The starting design, an 87-residue minibinder, lay with its second and third helices and the loop between them across the strands of its target, the sporulation initiation phosphotransferase B C-terminal domain-containing protein from Jeotgalibacillus.

Target sequence: MKEKIGALDLLQHSRHDWMNRLQIIKGNLELANVERAREVIEEIVIEMRQEAQLSALGVPHLSEWLLTYNWVRRARLMVKFEVLTDGRLPIEMDPTLYEWLKGVVDKLEQSVCDGVDNELYFIMEIDQEQSAFHVTIEYEGGELKDSPKNWLKDINCKRVEPALTWYGSTSTQFAVKASFELFPVSR

Starting binder sequence: PKDAKKMSVEELVANLKRDGKAYEEGRGGDEAIKAMKVYMHALMAKIEKSGNKTQLNDEQNKVFIESHKILREYFAKNGLSKRIRPQ

Predicted starting complex, target first:
Amino acid sequence: MKEKIGALDLLQHSRHDWMNRLQIIKGNLELANVERAREVIEEIVIEMRQEAQLSALGVPHLSEWLLTYNWVRRARLMVKFEVLTDGRLPIEMDPTLYEWLKGVVDKLEQSVCDGVDNELYFIMEIDQEQSAFHVTIEYEGGELKDSPKNWLKDINCKRVEPALTWYGSTSTQFAVKASFELFPVSR
Amino acid sequence: PKDAKKMSVEELVANLKRDGKAYEEGRGGDEAIKAMKVYMHALMAKIEKSGNKTQLNDEQNKVFIESHKILREYFAKNGLSKRIRPQ
Repeated sequence: MKEKIGALDLLQHSRHDWMNRLQIIKGNLELANVERAREVIEEIVIEMRQEAQLSALGVPHLSEWLLTYNWVRRARLMVKFEVLTDGRLPIEMDPTLYEWLKGVVDKLEQSVCDGVDNELYFIMEIDQEQSAFHVTIEYEGGELKDSPKNWLKDINCKRVEPALTWYGSTSTQFAVKASFELFPVSR
Repeated sequence: PKDAKKMSVEELVANLKRDGKAYEEGRGGDEAIKAMKVYMHALMAKIEKSGNKTQLNDEQNKVFIESHKILREYFAKNGLSKRIRPQ
């Protein structure tokens, strides 16, 4: 993985983040701001749960990429995720999901403008009734240079292309659900 | 919530905006969230059944994204509360 962060770098990031979090909690307790200290603890627990749910999906390349994406300081895009369901995906889906979602981010990075807050959410859920994995993609930010309707269909994933359900698309916002079959047909 | 399946896209979005605002201002609580969940599911289903022929306009899409964020944040928080306060 060309952009992989080494194990020592990961440990250093983790240690630094924990020190910062502990100092915030300690500082609020020293000021008798118990409610704010509790809120910080809640935020940390929510974040850890989301990271654990992502890791538990059984898609290691996708998970590692998502967990480390925002550590690239030159990224013009903040990538966030939420996992709405428990469960494990077939490991065979990992390359398809990683390549497709990375393709979305790569195209979006080319389309966003500097100087504004650009946010992308991947909202993931396993749908056992439909035997599908849904990724709802929500973007909010500056004006896009290219419509996502034009370039999402051009993301080249030779394994499986998801079905797209568009909720809305403007020059500064879009929402679309990408649906991947849990048992894709081999090509 | 009142026959959400029969509501138009415009009605569903208006109800989401109303209940989302009430929730954020502390007036709605759990009932606002329950209603928003029903309206959101109905809205998504209506758009999905259209086969990409019905889509939200700019203002409606903003409400959709904001409402979805409210719902996700609510359920994340309440899952946390259950784990922090077992029993």

All structures and effects described here came from models, and none was tested by experiment.

The binder's Met44, Ile47, Glu48, Leu56 and Phe64 gathered around target Tyr167. Farther along the third helix, binder His68 and Arg72 met an acidic part of the target. Each step mutated the parent, meaning the best design so far.

The first step combined K69L and R72W. Binder Lys69 had only grazed the target, whereas Arg72 had packed against target Tyr121 and Ile123 and formed salt bridges with Glu82 and Glu138. The predicted interaction suffered greatly. No reliable pose emerged. Removing positive charge opposite an acidic surface was a plausible cause, though the two mutations could not be judged separately.

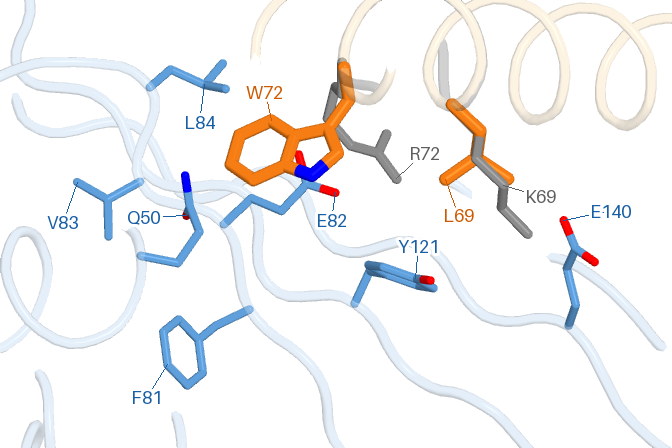
K69L and R72W overlaid on the parent's pose near target Glu82, Tyr121 and Glu140, with old side chains gray, new ones orange and target residues blue. Only one of the repeated predictions is pictured each time, with dashes for its possible hydrogen bonds; the text counts only contacts that most of the models share.

N52G altered a binder loop residue that had hydrogen-bonded to the backbone of target Leu164 and Trp166. Compared with the parent, it produced looser predicted binding. Glycine made no lasting contact, and binder Ile65 left target Glu140, while binder Glu66 came near that like charge. Lost hydrogen bonds and a more flexible loop probably both contributed.

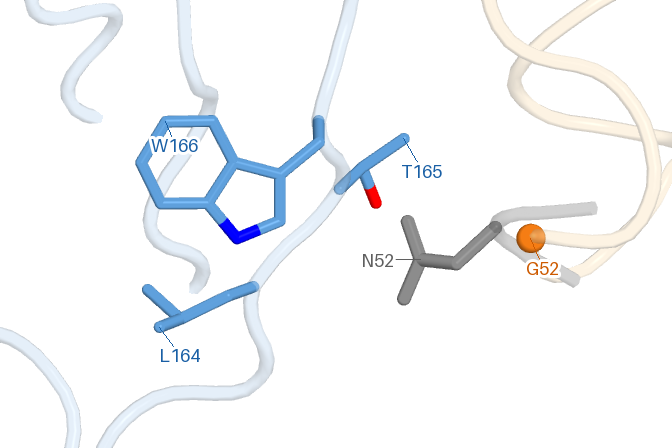
N52G beside target Leu164, Thr165 and Trp166.

N61Y and G79D came together. Binder Asn61 had rested on target Gly168, and binder Gly79 had brushed target Arg49. Swapped into the parent, the pair severely impaired modelled binding. The variant could not be placed with confidence. Tyrosine may have been too bulky, or the loop may have needed the flexibility of glycine.

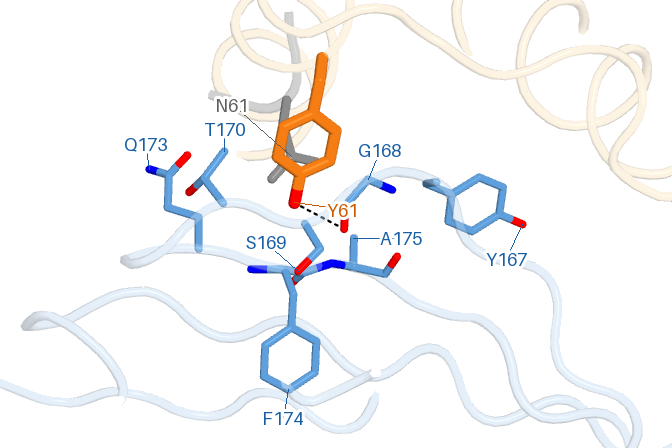
N61Y near target Gly168, Ser169 and Gln173.

A76Y enlarged a third-helix residue that had lightly touched target Ile46 and Arg49. Computationally, this binder bound less favorably than the parent. Its pose was uncertain, so crowding against the target's helix was only a possible explanation.

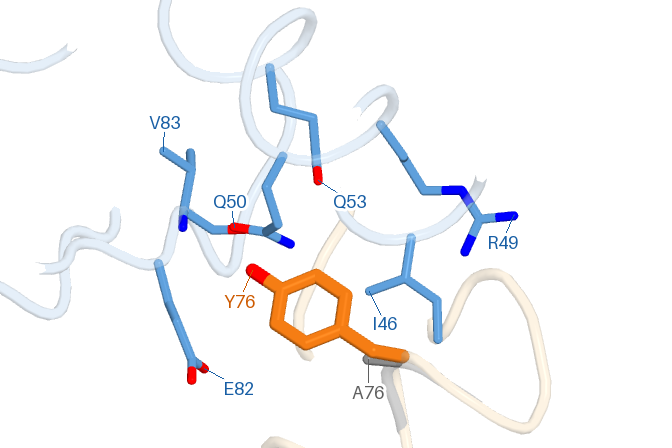
A76Y overlaid on the parent's pose near target Ile46 and Arg49.

K62S shortened a third-helix side chain that had lain against target Gln173. The mutation was a predicted loss for binding. Serine hydrogen-bonded to the same glutamine, but apparently did not make up for the packing or charge of lysine.

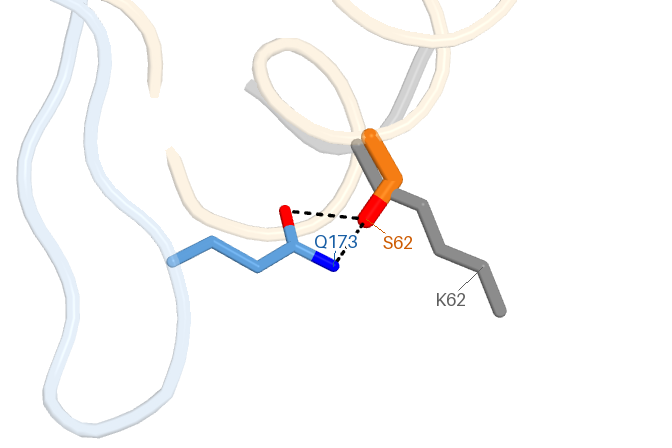
K62S beside target Gln173.

F64D and I65R changed neighbors in the third helix. Phe64 had contacted target Tyr167 and Ala175, and Ile65 target Glu140 and Gln173. The variant was predicted to lose much of its affinity. No dependable arrangement was found, consistent with the cost of putting charges where nonpolar side chains had packed, although either mutation might have dominated.

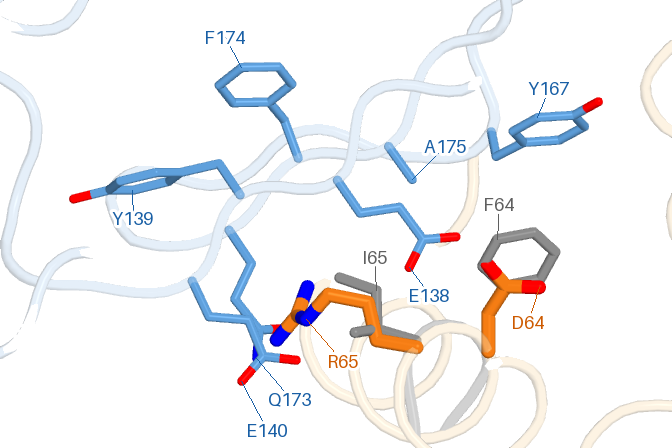
F64D and I65R overlaid on the parent's pose near target Glu140, Tyr167, Gln173 and Ala175.

K77A trimmed a third-helix lysine that had just reached target Ile46. The computed interaction suffered. Alanine kept that marginal contact, while binder Ile65 lost its packing against target Glu140. The local contacts offered no clear explanation.

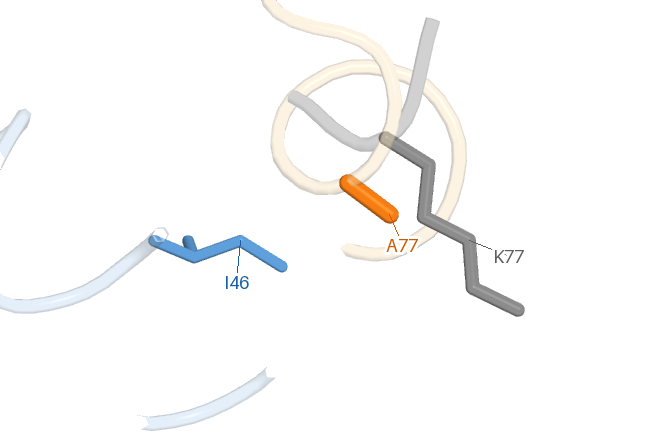
K77A near target Ile46.

K82L and R85T changed the binder's C-terminal loop, where neither old residue had held a steady contact. Together they produced tighter predicted binding than the parent, and both were carried forward. Binder Leu82 grazed target Leu84, and binder Thr85 hydrogen-bonded to target Glu125. The pair probably helped the tail settle onto the target, though neither could be credited alone.

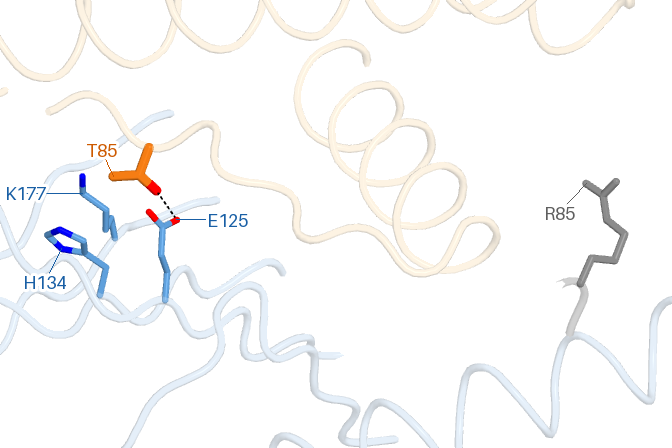
R85T near target Glu125, His134 and Lys177, with the old binder overlaid on the new pose.

R72A removed the third-helix side chain that, in this parent, had bridged to target Glu82 and Glu138 and lain against Leu84 and Ile123. Introduced into the parent, it sharply impaired predicted binding. No convincing pose remained. This single mutation suggested that arginine's charge, reach or both mattered, in keeping with the earlier variant carrying tryptophan there.

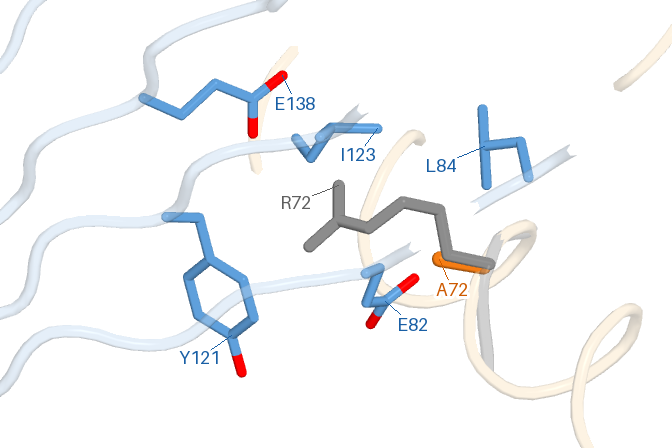
R72A overlaid on the parent's pose near target Glu82, Ile123 and Glu138.

N52A and L56V both fell in the loop between the helices. Asn52 had bonded to the target backbone at Leu164 and Trp166, while Leu56 had packed against target Tyr167 and shared a backbone hydrogen bond with it. Computationally, the variant bound far less favorably than the parent. Its placement was unresolved. Alanine, like glycine, lacked asparagine's amide, and the shorter, branched valine may have further unsettled the loop.

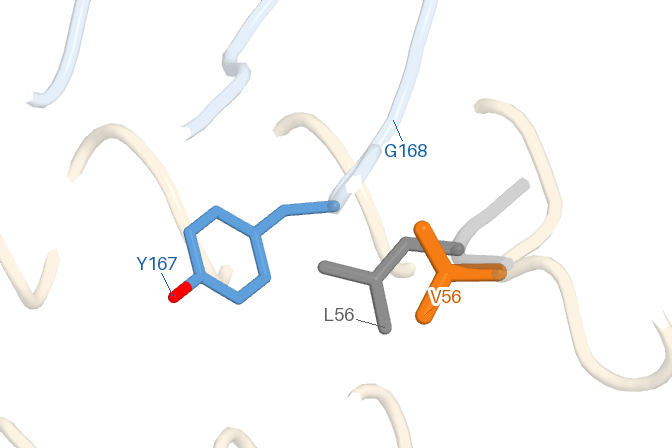
L56V beside target Tyr167 and Gly168.

N61L replaced the third-helix asparagine resting on target Gly168. It was a large predicted gain for binding and became part of the parent. Leucine covered target Gly168, Ser169 and Gln173. A medium-sized nonpolar side chain probably suited the strand surface left open by glycine. The earlier tyrosine may have been too large, although G79D clouded that comparison.

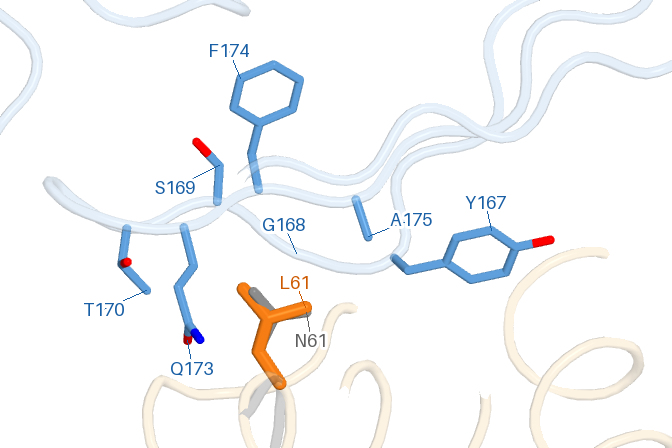
N61L near target Gly168, Ser169 and Gln173.

L82F enlarged the tail residue that had grazed target Leu84. The variant was predicted to gain affinity and became the parent. Phenylalanine itself still made only slight contact, but binder Ser81 now hydrogen-bonded to the backbone of target Leu84, and binder Arg83 lay against target Leu84 and Thr85. The benefit therefore seemed indirect, with a better-seated tail outweighing the loss of the salt bridge from binder Arg72 to target Glu138.

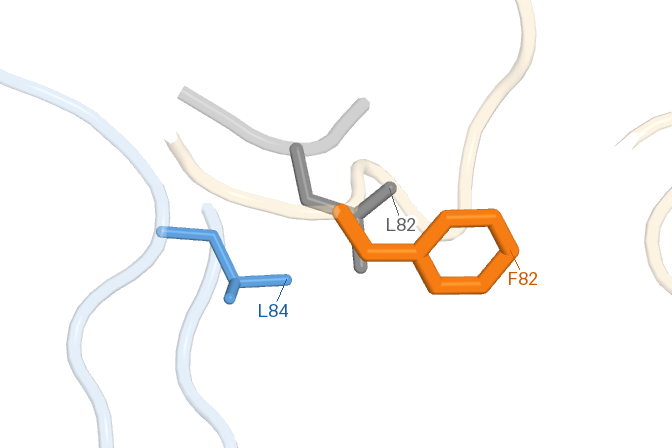
L82F near target Leu84.

K69R exchanged a third-helix lysine that by now formed a salt bridge with target Glu140. The modelled interaction was essentially unaffected, and the parent was retained. Arginine found no steady partner, suggesting that this bridge contributed little.

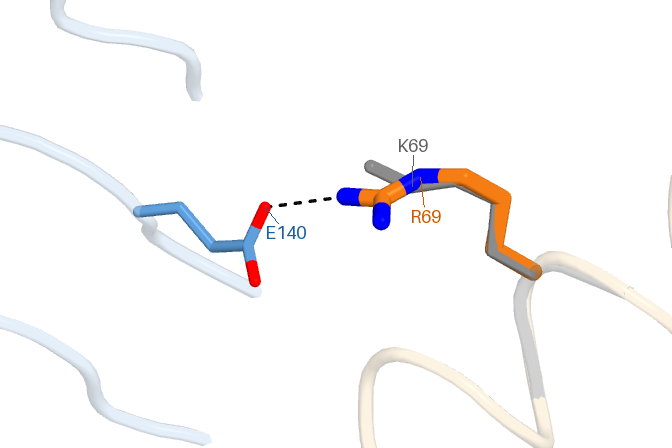
K69R near target Glu140.

I47L reshaped a second-helix side chain lying against target Tyr167. It produced roughly equivalent predicted binding and was not adopted. Leucine met the same ring. Binder Asn52 gained packing against target Trp166, while binder Leu56 and Ile65 lost theirs against target Tyr167 and Glu140, respectively. Either isomer apparently supplied adequate nonpolar surface.

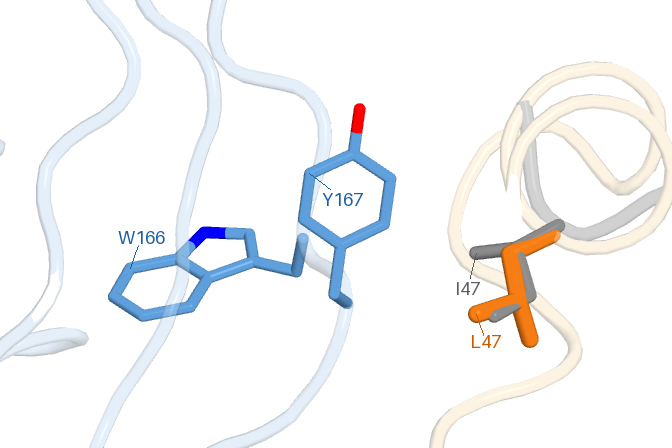
I47L beside target Trp166 and Tyr167.

T85D replaced the tail threonine that had held target Glu125 through packing and both backbone and side-chain hydrogen bonds. Swapped into the parent, it impaired predicted binding. Aspartate made no stable contact, and binder Arg83 and Ile84 lost contacts along target Glu125 and Ile126. Repulsion from the glutamate probably loosened the tail. Binder Arg72 regained its bridge to target Glu138, and binder Glu48 packed against target Lys177, without making up the loss.

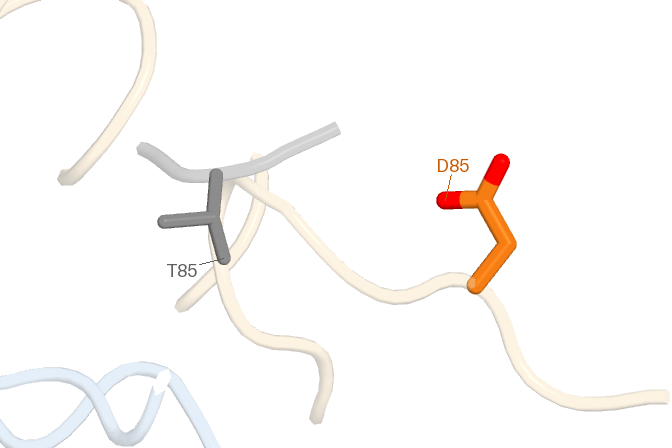
T85D with the old binder overlaid on the new pose and no target residue close enough to draw.

L56R changed the loop leucine that had engaged target Tyr167 through packing and a backbone hydrogen bond. In the model, this binder bound less favorably than the parent. Arginine hydrogen-bonded to the backbone of target Trp166 and Tyr167, but the packing disappeared, and binder Gln55 released target Lys149 and Trp166. The new bonds, and a contact from binder Ile65 to target Ala175, seemed insufficient compensation.

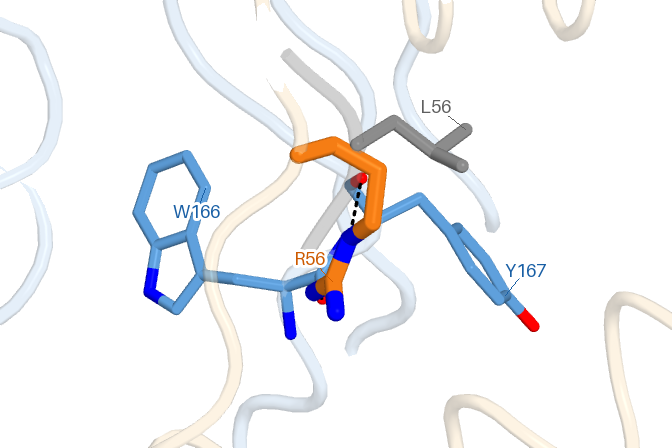
L56R beside target Trp166 and Tyr167.

E48S shortened a second-helix glutamate that had contacted target Thr165, hydrogen-bonded to Tyr167 and formed a salt bridge with Lys177. It was approximately binding-neutral in the prediction, and the parent stood. Serine scarcely reached those residues. Glutamate's interactions may have done little more than repay the cost of shedding water.

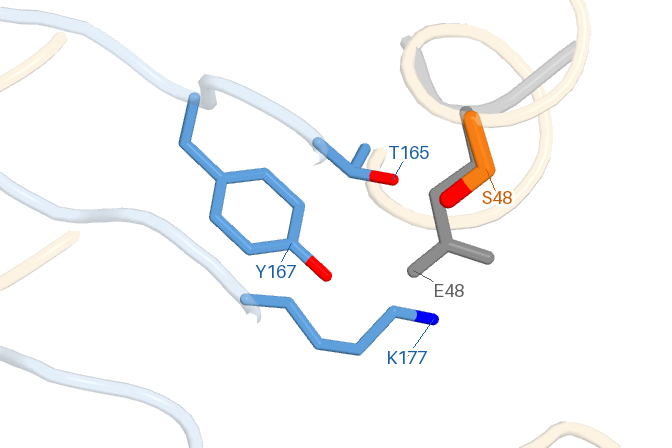
E48S near target Thr165, Tyr167 and Lys177.

The best design overall was the one produced by the L82F step. It differed from the start by N61L, K82F and R85T, had a confidently modelled interface, and was predicted to bind far better.

Final binder sequence: PKDAKKMSVEELVANLKRDGKAYEEGRGGDEAIKAMKVYMHALMAKIEKSGNKTQLNDEQLKVFIESHKILREYFAKNGLSFRITPQ

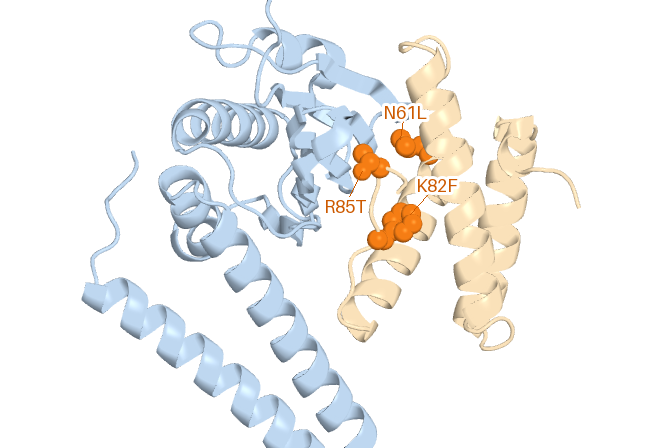
The whole final complex, with the target pale blue, the binder pale orange and the side chains changed by N61L, K82F and R85T as orange spheres.

The predictions favored a binder that engaged three regions of this target. Around target Tyr167 and Gly168, they favored nonpolar packing from binder Leu56 and especially Leu61, supported by the hydrogen bonds of Asn52 and by Phe64 and Ile65, which were tested only together. At target Glu82, they favored the long, positively charged binder Arg72. Along target Leu84 and Glu125, they favored a binder tail with aromatic Phe82 and neutral, hydrogen-bonding Thr85.

Binder positions 47 and 69 tolerated conservative exchanges, and position 48 accepted serine, whereas Lys62, Lys77 and the small Ala76 fared better than their replacements. The predictions argued against stripping the side chains from binder positions 52 and 72, putting charge at 56 or into the 64 and 65 pair, and placing an acid at 85 opposite target Glu125.